Target, 2-oxo-4-hydroxy-4-carboxy-5-ureidoimidazoline decarboxylase from an Acidobacteriota bacterium: MERVRADAVSADEARALLRSCCGSSRWVDGMMAARPFVTHQGLLEAAQAAFQDFEPADWLEAFRHHPKIGDRDALRAKFADTRHLAAQEQAGVGDASNEMLAALAVENERYHQKFGYIFIVCATGLTAGQMLGMIRARQPNDPATELRTAASEQVKITALRLRGLGE

Starting binder, a 118-residue nanobody: QVQLQESGGGLVQPGGSLRLSCIASGRTSLTTSMGWFRQVPGKERTFVSGIDFILRTTYYVNSVKGRFTISRDRAKNTVYLQMNSLKPEDTAVYYCAAISLLLGKEYWGQGTQVTVSS

A model of the two together, with the target as the first chain:
Amino acid sequence: MERVRADAVSADEARALLRSCCGSSRWVDGMMAARPFVTHQGLLEAAQAAFQDFEPADWLEAFRHHPKIGDRDALRAKFADTRHLAAQEQAGVGDASNEMLAALAVENERYHQKFGYIFIVCATGLTAGQMLGMIRARQPNDPATELRTAASEQVKITALRLRGLGE
Amino acid sequence: QVQLQESGGGLVQPGGSLRLSCIASGRTSLTTSMGWFRQVPGKERTFVSGIDFILRTTYYVNSVKGRFTISRDRAKNTVYLQMNSLKPEDTAVYYCAAISLLLGKEYWGQGTQVTVSS
Repeated sequence: MERVRADAVSADEARALLRSCCGSSRWVDGMMAARPFVTHQGLLEAAQAAFQDFEPADWLEAFRHHPKIGDRDALRAKFADTRHLAAQEQAGVGDASNEMLAALAVENERYHQKFGYIFIVCATGLTAGQMLGMIRARQPNDPATELRTAASEQVKITALRLRGLGE
Repeated sequence: QVQLQESGGGLVQPGGSLRLSCIASGRTSLTTSMGWFRQVPGKERTFVSGIDFILRTTYYVNSVKGRFTISRDRAKNTVYLQMNSLKPEDTAVYYCAAISLLLGKEYWGQGTQVTVSS
């Protein structure tokens, strides 16, 4: 059986790998206490258990440790990579992409001002237009509803990152 | 590898009550949430109520708030939907669903008929 990567490294290295999956200290501590995970299923069971006693502050801590990219430059870099691929295929669409990135930056700033944390979405497979639609749809949410939505997205992000550890 | 078995459907008069049960079996340790959807023939399946085990919260579509209550018996791996003050528009096949966000999977039961008529 393939060993779990976080079991095969030092405690310091394991903590760093786990923190890259979810930035909450409570979550990382719970995972370290459950180590060794032995199997990928054991890793996932530990991960779900580690969320069990989360309070709002734990979710907010997790959100802050998404790449130190609460700013527009990091968001532009992410979508520049996507636009780079599209630009290679379609010359002349750069103005539309720039307009969309500018709109997304505006919505991200509005979102952050309203809720106090960055927009959290599991973005695998999403276009910039889909992300723009999603942030606009979530802007009207009350703070409690949006925290729950963002927390659900954090769980999805954590699941994706953990798959890289269980190989 | 989660199997869901609904029960508790039936025929009831307007204003009556029913309690739906959904028993989950198999690999249930990674289930993130469970809930109920309903479907009227010729229409899409729609959300009714759910309970999220991680966030420890319950959700209801507006049309059932105050009349339906979702609850969980953790020891029996069972989720209940208490349906009070039933109306003819609540008539549908009710489906139990379970979601594992960590596995990226969803599971569905076979449904139970609820009919509210005079």

The site lay mainly on target helices, spanning Q41 to W59 and R148 to R163, where nonpolar residues mixed with polar and charged ones. All three CDR loops of the binder reached it. Numbering runs sequentially along each chain, not by an antibody scheme.

Every structure and outcome here was computed, and none was tested experimentally. Each mutant was made from, and compared with, the best binder so far, called the reference.

## Mutant 1: D52→N, T57→D

There was reason to expect that D52→N and T57→D, both in CDR2, made binding stronger. T57 had rested against target R148, and D57 formed a salt bridge with it. D52 had lacked a steady contact, while N52 grazed target R148 and S152. The charge pair plausibly helped, though neither mutation was tried alone. Both were carried forward.

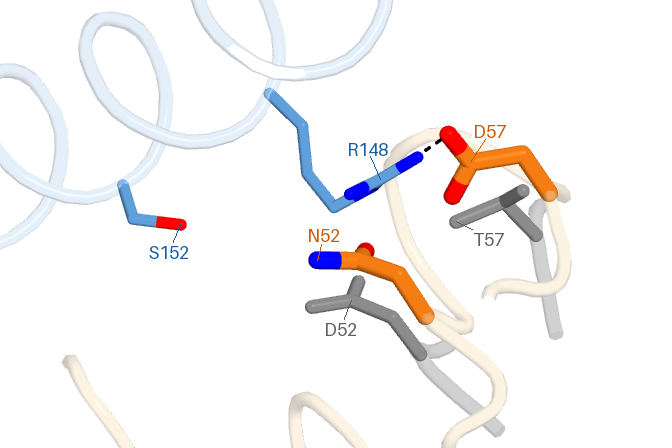
T57→D and D52→N, with old side chains gray, new ones orange, and target R148 and S152 blue. Here and below, any dashes link polar atoms that lie close in one sampled model; only those that persist from model to model count as bonds in the text.

## Mutant 2: T32→Q, L102→I

With T32→Q in CDR1 and L102→I in CDR3, affinity was estimated to be lower than the reference's. Q32 turned a faint contact with target Q48 into a hydrogen bond. I102 reached target L44 and R163 but gave up A47 and V155. Isoleucine's earlier branching may have suited that nonpolar patch less well, although Q32 could share the blame.

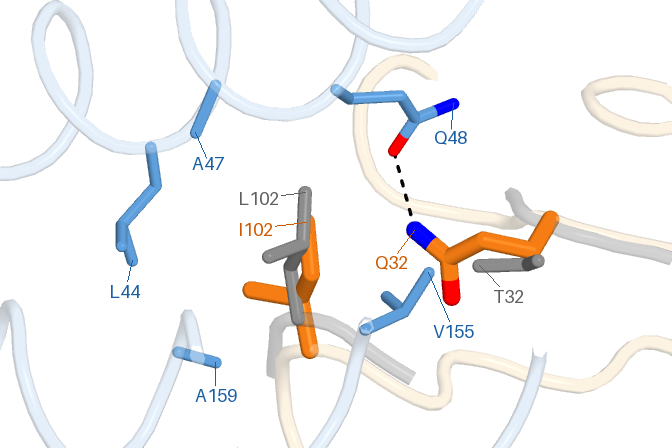
L102→I and T32→Q with target L44, A47, Q48, V155 and A159.

## Mutant 3: L102→F

L102→F, applied alone to CDR3, yielded a predicted tighter binder. Phenylalanine kept leucine's contacts with target A47, Q48, V155 and A159 and added L44, F51 and L162. The larger ring apparently filled the hydrophobic space between the helices more completely. This mutant became the reference.

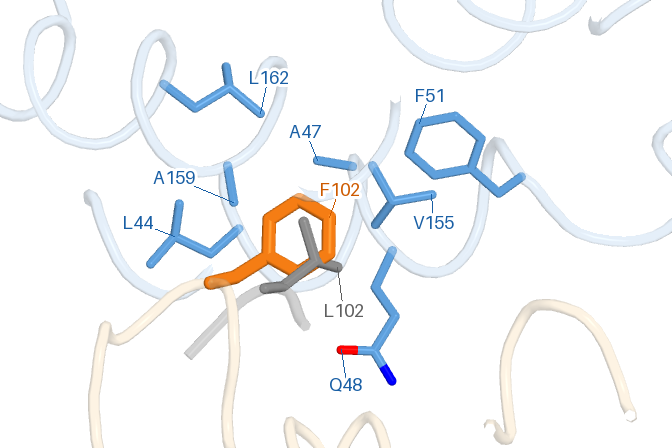
L102→F among target L44, F51, V155 and L162.

## Mutant 4: I54→L, L55→H

Next to the reference, the CDR2 mutant with I54→L and L55→H was predicted to bind far worse. I54 had lain against target Q48, F51 and V155, and L55 against target W59, A151 and S152. The mutant could not be placed reliably, so damage to this largely nonpolar fit was only an inference.

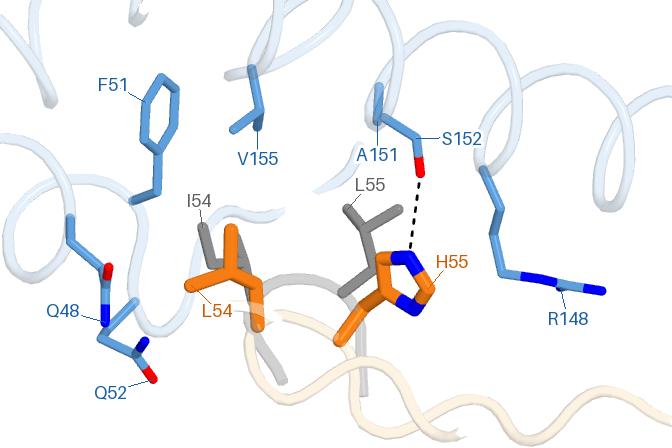
I54→L and L55→H with target Q48, F51, A151 and V155.

## Mutant 5: L55→W, F102→D

L55→W in CDR2 with F102→D in CDR3 was expected to weaken binding greatly. No dependable binding geometry emerged. Aspartate would put a charge where the ring had met target L44, F51 and L162, and tryptophan might crowd target W59 and A151. Either could have been costly.

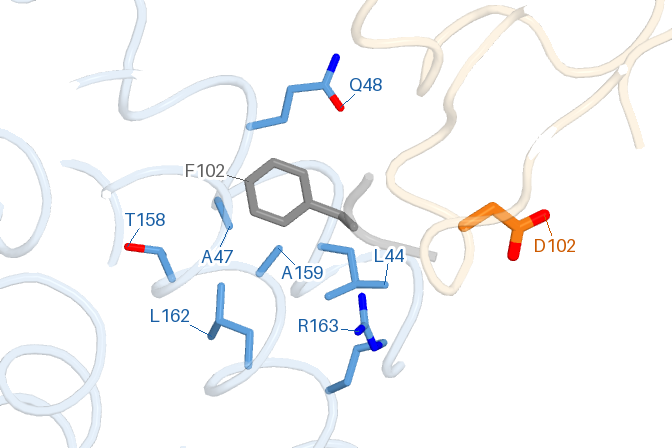
F102→D, overlaid on the reference pose, with target L44, A159 and L162.

## Mutant 6: F102→Y

The affinity of the CDR3 mutant F102→Y was estimated to fall below the reference's. Tyrosine hydrogen-bonded to target Q48 but lost A47, F51 and V155. Accommodating the hydroxyl probably drew the ring away from its nonpolar partners, at a cost the new bond did not repay.

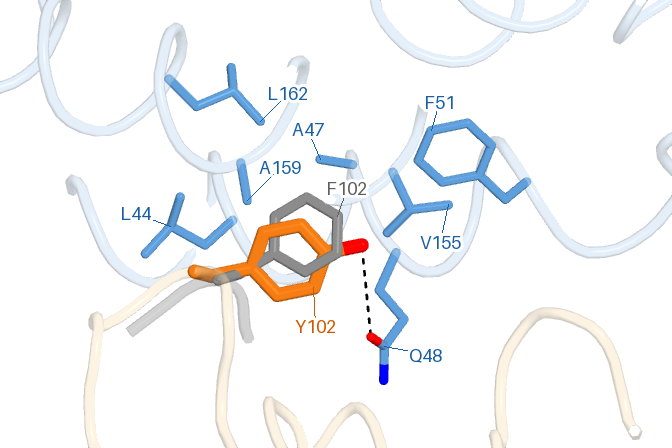
F102→Y with target A47, Q48, F51 and V155.

## Mutant 7: T31→I, L103→E

T31→I in CDR1 and L103→E in CDR3 together gave a binder modelled as tighter. Binder position 31 kept its backbone hydrogen bond to target Q48. L103 had leaned on target L44, whereas E103 only brushed L44 and R163, and binder L55 gained a backbone hydrogen bond to target R148. Glutamate near arginine may have been favorable, but the contacts gave no clear explanation. Both mutations entered the reference.

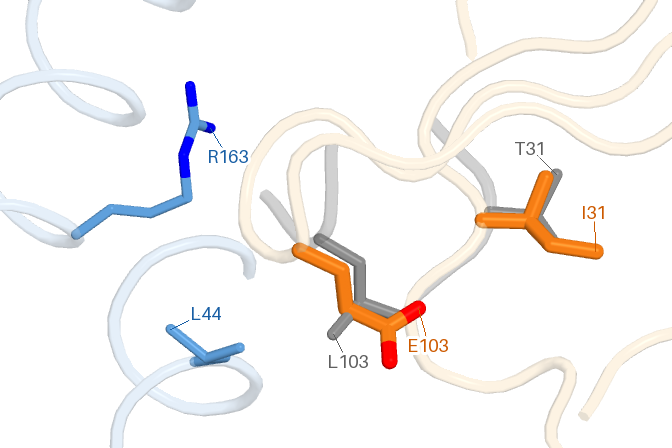
L103→E and T31→I with target L44 and R163.

## Mutant 8: R27→G, F102→L

Compared with the reference, the mutant carrying R27→G in CDR1 and F102→L in CDR3 was computed to bind far worse. Glycine lost arginine's hydrogen bond to target Q41, and leucine fell short of target L44, F51 and L162. The second loss fitted mutant 3, but this pair could not separate the two effects.

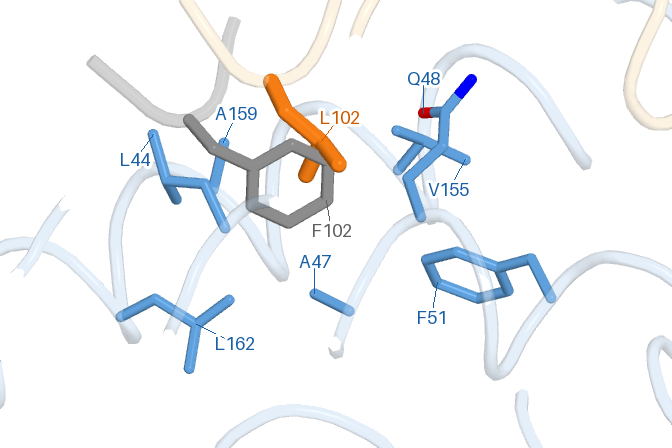
F102→L with target L44, F51, V155 and L162.

## Mutant 9: R56→K, E103→L

There were grounds to expect weaker binding from R56→K in CDR2 with E103→L in CDR3. Lysine, like arginine, only skimmed target Q52. L103 settled back against target L44, while binder S29 lost its backbone hydrogen bond to target Q48. The result was consistent with a benefit from binder E103, without isolating it.

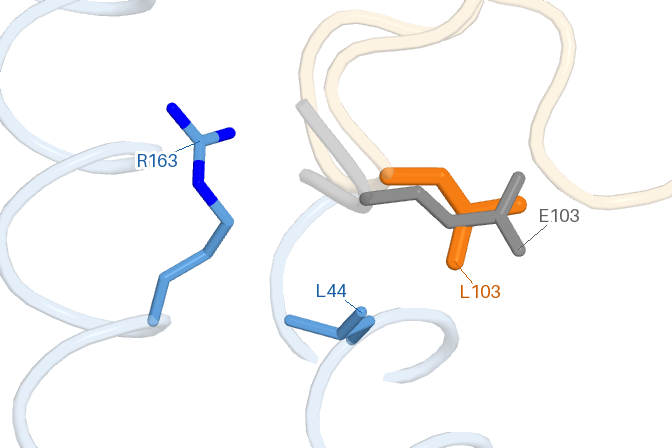
E103→L with target L44 and R163.

## Mutant 10: I54→V, F102→D

Estimated affinity with I54→V in CDR2 and F102→D in CDR3 was far below the reference's. As in mutant 5, which shared the aspartate, the binder's placement was uncertain. A charge in the ring's hydrophobic site was a likely cause, though the shorter valine might also have weakened contact with target F51 and V155.

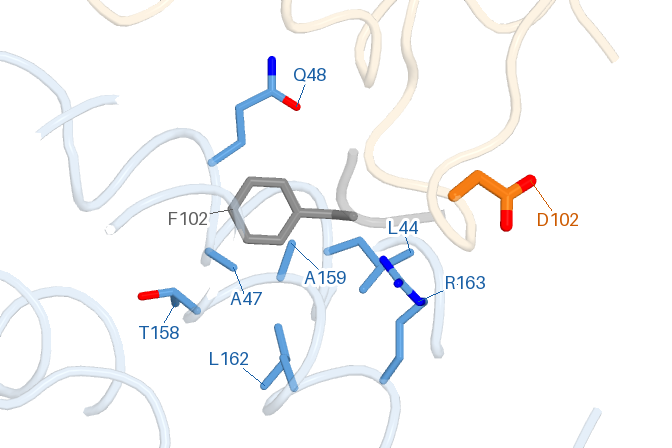
F102→D, superimposed on the reference pose, with target L44, A47 and L162.

## Mutant 11: L30→Y, I54→L

L30→Y in CDR1 and I54→L in CDR2 yielded a much looser binder in the prediction. Y30 hydrogen-bonded to target Q41 and stayed on E45, but left L44. L54 retained target Q48 while losing F51 and V155. Both positions thus shed hydrophobic contacts, and since leucine and isoleucine match in size, shape seemed to matter at binder position 54.

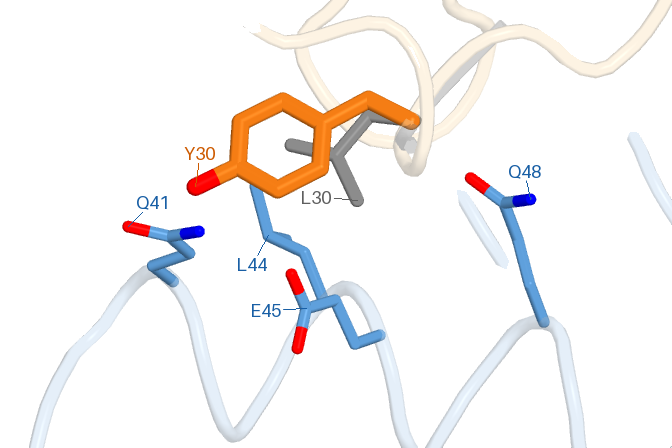
L30→Y with target Q41, L44, E45 and Q48.

## Mutant 12: L30→F, G104→I

Against the reference, the mutant with L30→F in CDR1 and G104→I in CDR3 was predicted to bind far worse. L30 had sat against target L44 and E45, and G104 had just reached target R163. Added bulk or lost glycine flexibility might have disturbed the loops, but no reliable pose was available to show it.

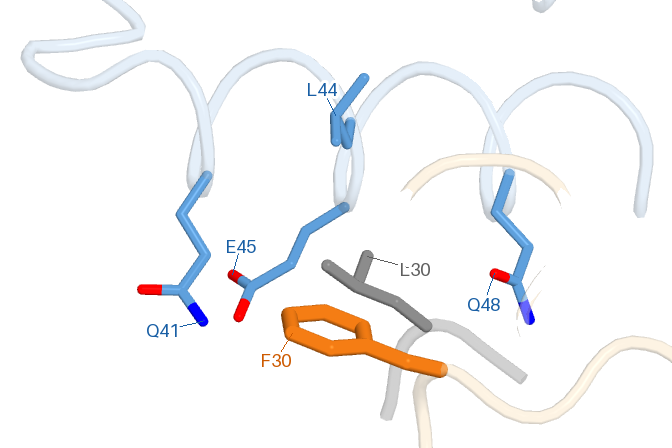
L30→F with target Q41, L44, E45 and Q48.

## Mutant 13: S29→N, I31→R

S29→N and I31→R, both in CDR1, were expected to make binding weaker. S29 had made a hydrogen bond to target E45 and a backbone one to Q48, whereas N29 merely lay against E45. R31 preserved its position's backbone bond to target Q48. Losing serine's bonds was a plausible cause, though arginine may have contributed.

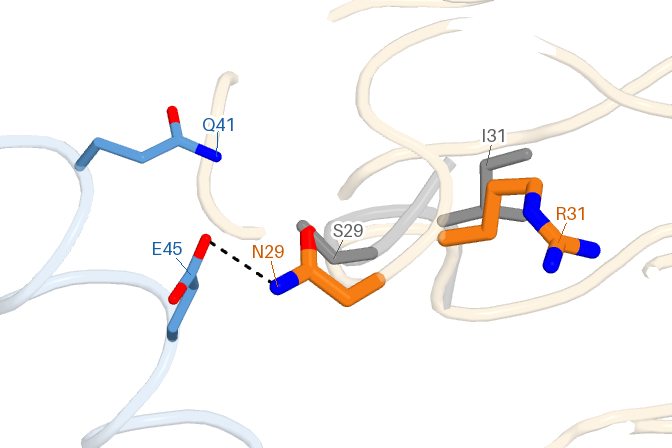
S29→N and I31→R with target Q41 and E45.

## Mutant 14: S29→T, L30→Q

The CDR1 mutant with S29→T and L30→Q had a lower estimated affinity than the reference. Threonine, which also carries a hydroxyl, kept the hydrogen bond to target E45 but not the backbone bond to Q48. Q30 stayed on target L44 and lost E45. Either mutation may have loosened the loop's seating on this helix.

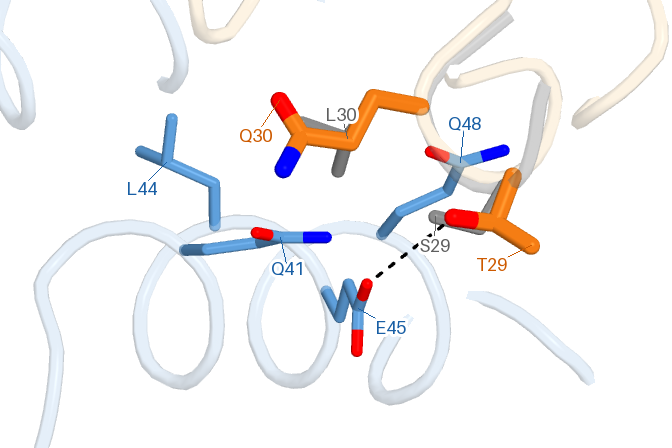
L30→Q and S29→T with target L44, E45 and Q48.

## Mutant 15: F102→L

F102→L, alone in CDR3, produced a binder predicted to be much looser. Leucine held target A47, Q48, V155 and A159 but lost L44, F51 and L162, and binder I54 slipped off target V155. Removing the ring was therefore enough for a large predicted loss, without the R27→G of mutant 8.

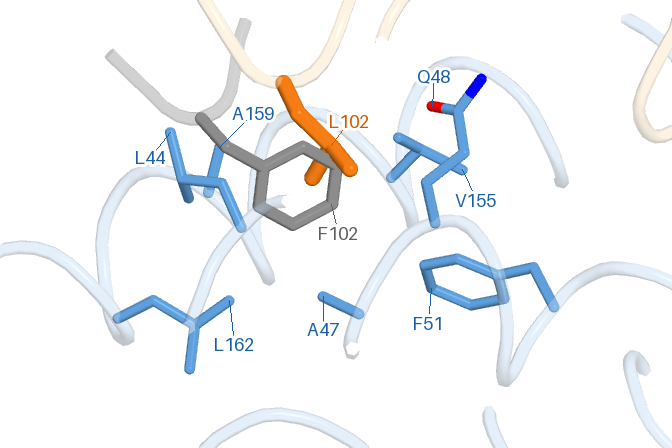
F102→L with target L44, A47, F51 and L162.

## Mutant 16: L101→H, E103→W

Beside the reference, the CDR3 mutant with L101→H and E103→W was modelled as binding far worse. H101 kept leucine's contact with target K156 and its backbone bond to R163. W103 lay against target Q41 and L44, where glutamate had only grazed L44 and R163, and binder T32 left target Q48. These contacts did not explain so large a drop.

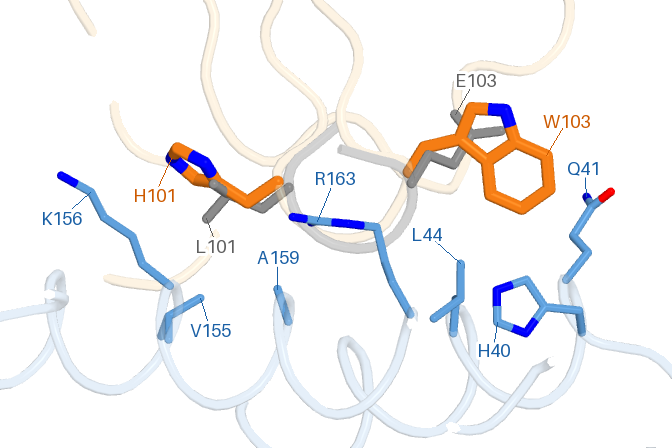
L101→H and E103→W with target Q41, L44, K156 and R163.

## The best design

Mutant 7 was best overall, and was predicted to bind far better than the start, with a confidently modelled interface. It carried T31→I, D52→N, T57→D, L102→F and L103→E.

Its sequence: QVQLQESGGGLVQPGGSLRLSCIASGRTSLITSMGWFRQVPGKERTFVSGINFILRDTYYVNSVKGRFTISRDRAKNTVYLQMNSLKPEDTAVYYCAAISLFEGKEYWGQGTQVTVSS

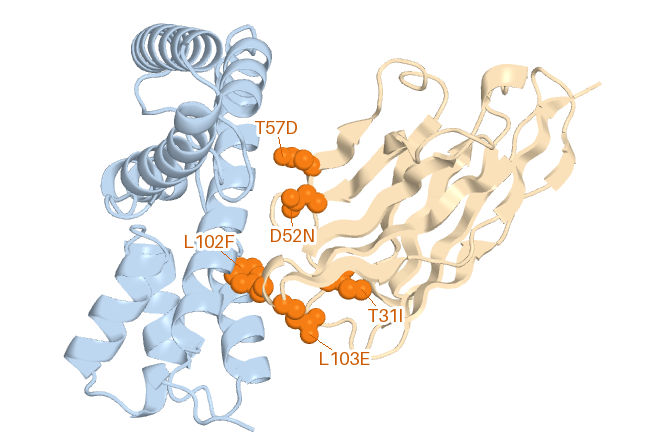
The final complex, with the target pale blue, the binder pale orange, and side chains that differ from the start as orange spheres.

## What the target wanted

The predictions most clearly favored phenylalanine at binder position 102, spanning target L44, F51, V155 and L162. Leucine and tyrosine each did worse as single mutations.

Other preferences rested on paired mutations and were less certain. In CDR2, the predictions favored aliphatic I54 and L55 against target F51, V155 and W59, with acidic D57 facing target R148. In CDR1, they favored the small hydroxyl of S29 beside target E45, and L30 against target L44. In CDR3, they favored L101 against target K156 and glutamate at 103.

The changes to avoid were a charge or hydroxyl at binder position 102 and, more tentatively, aromatic rings at 30, 55, 101 or 103, a reshaped side chain at 54, and bulk at 104. New hydrogen bonds did not rescue mutants that gave up hydrophobic packing at binder position 54 or 102.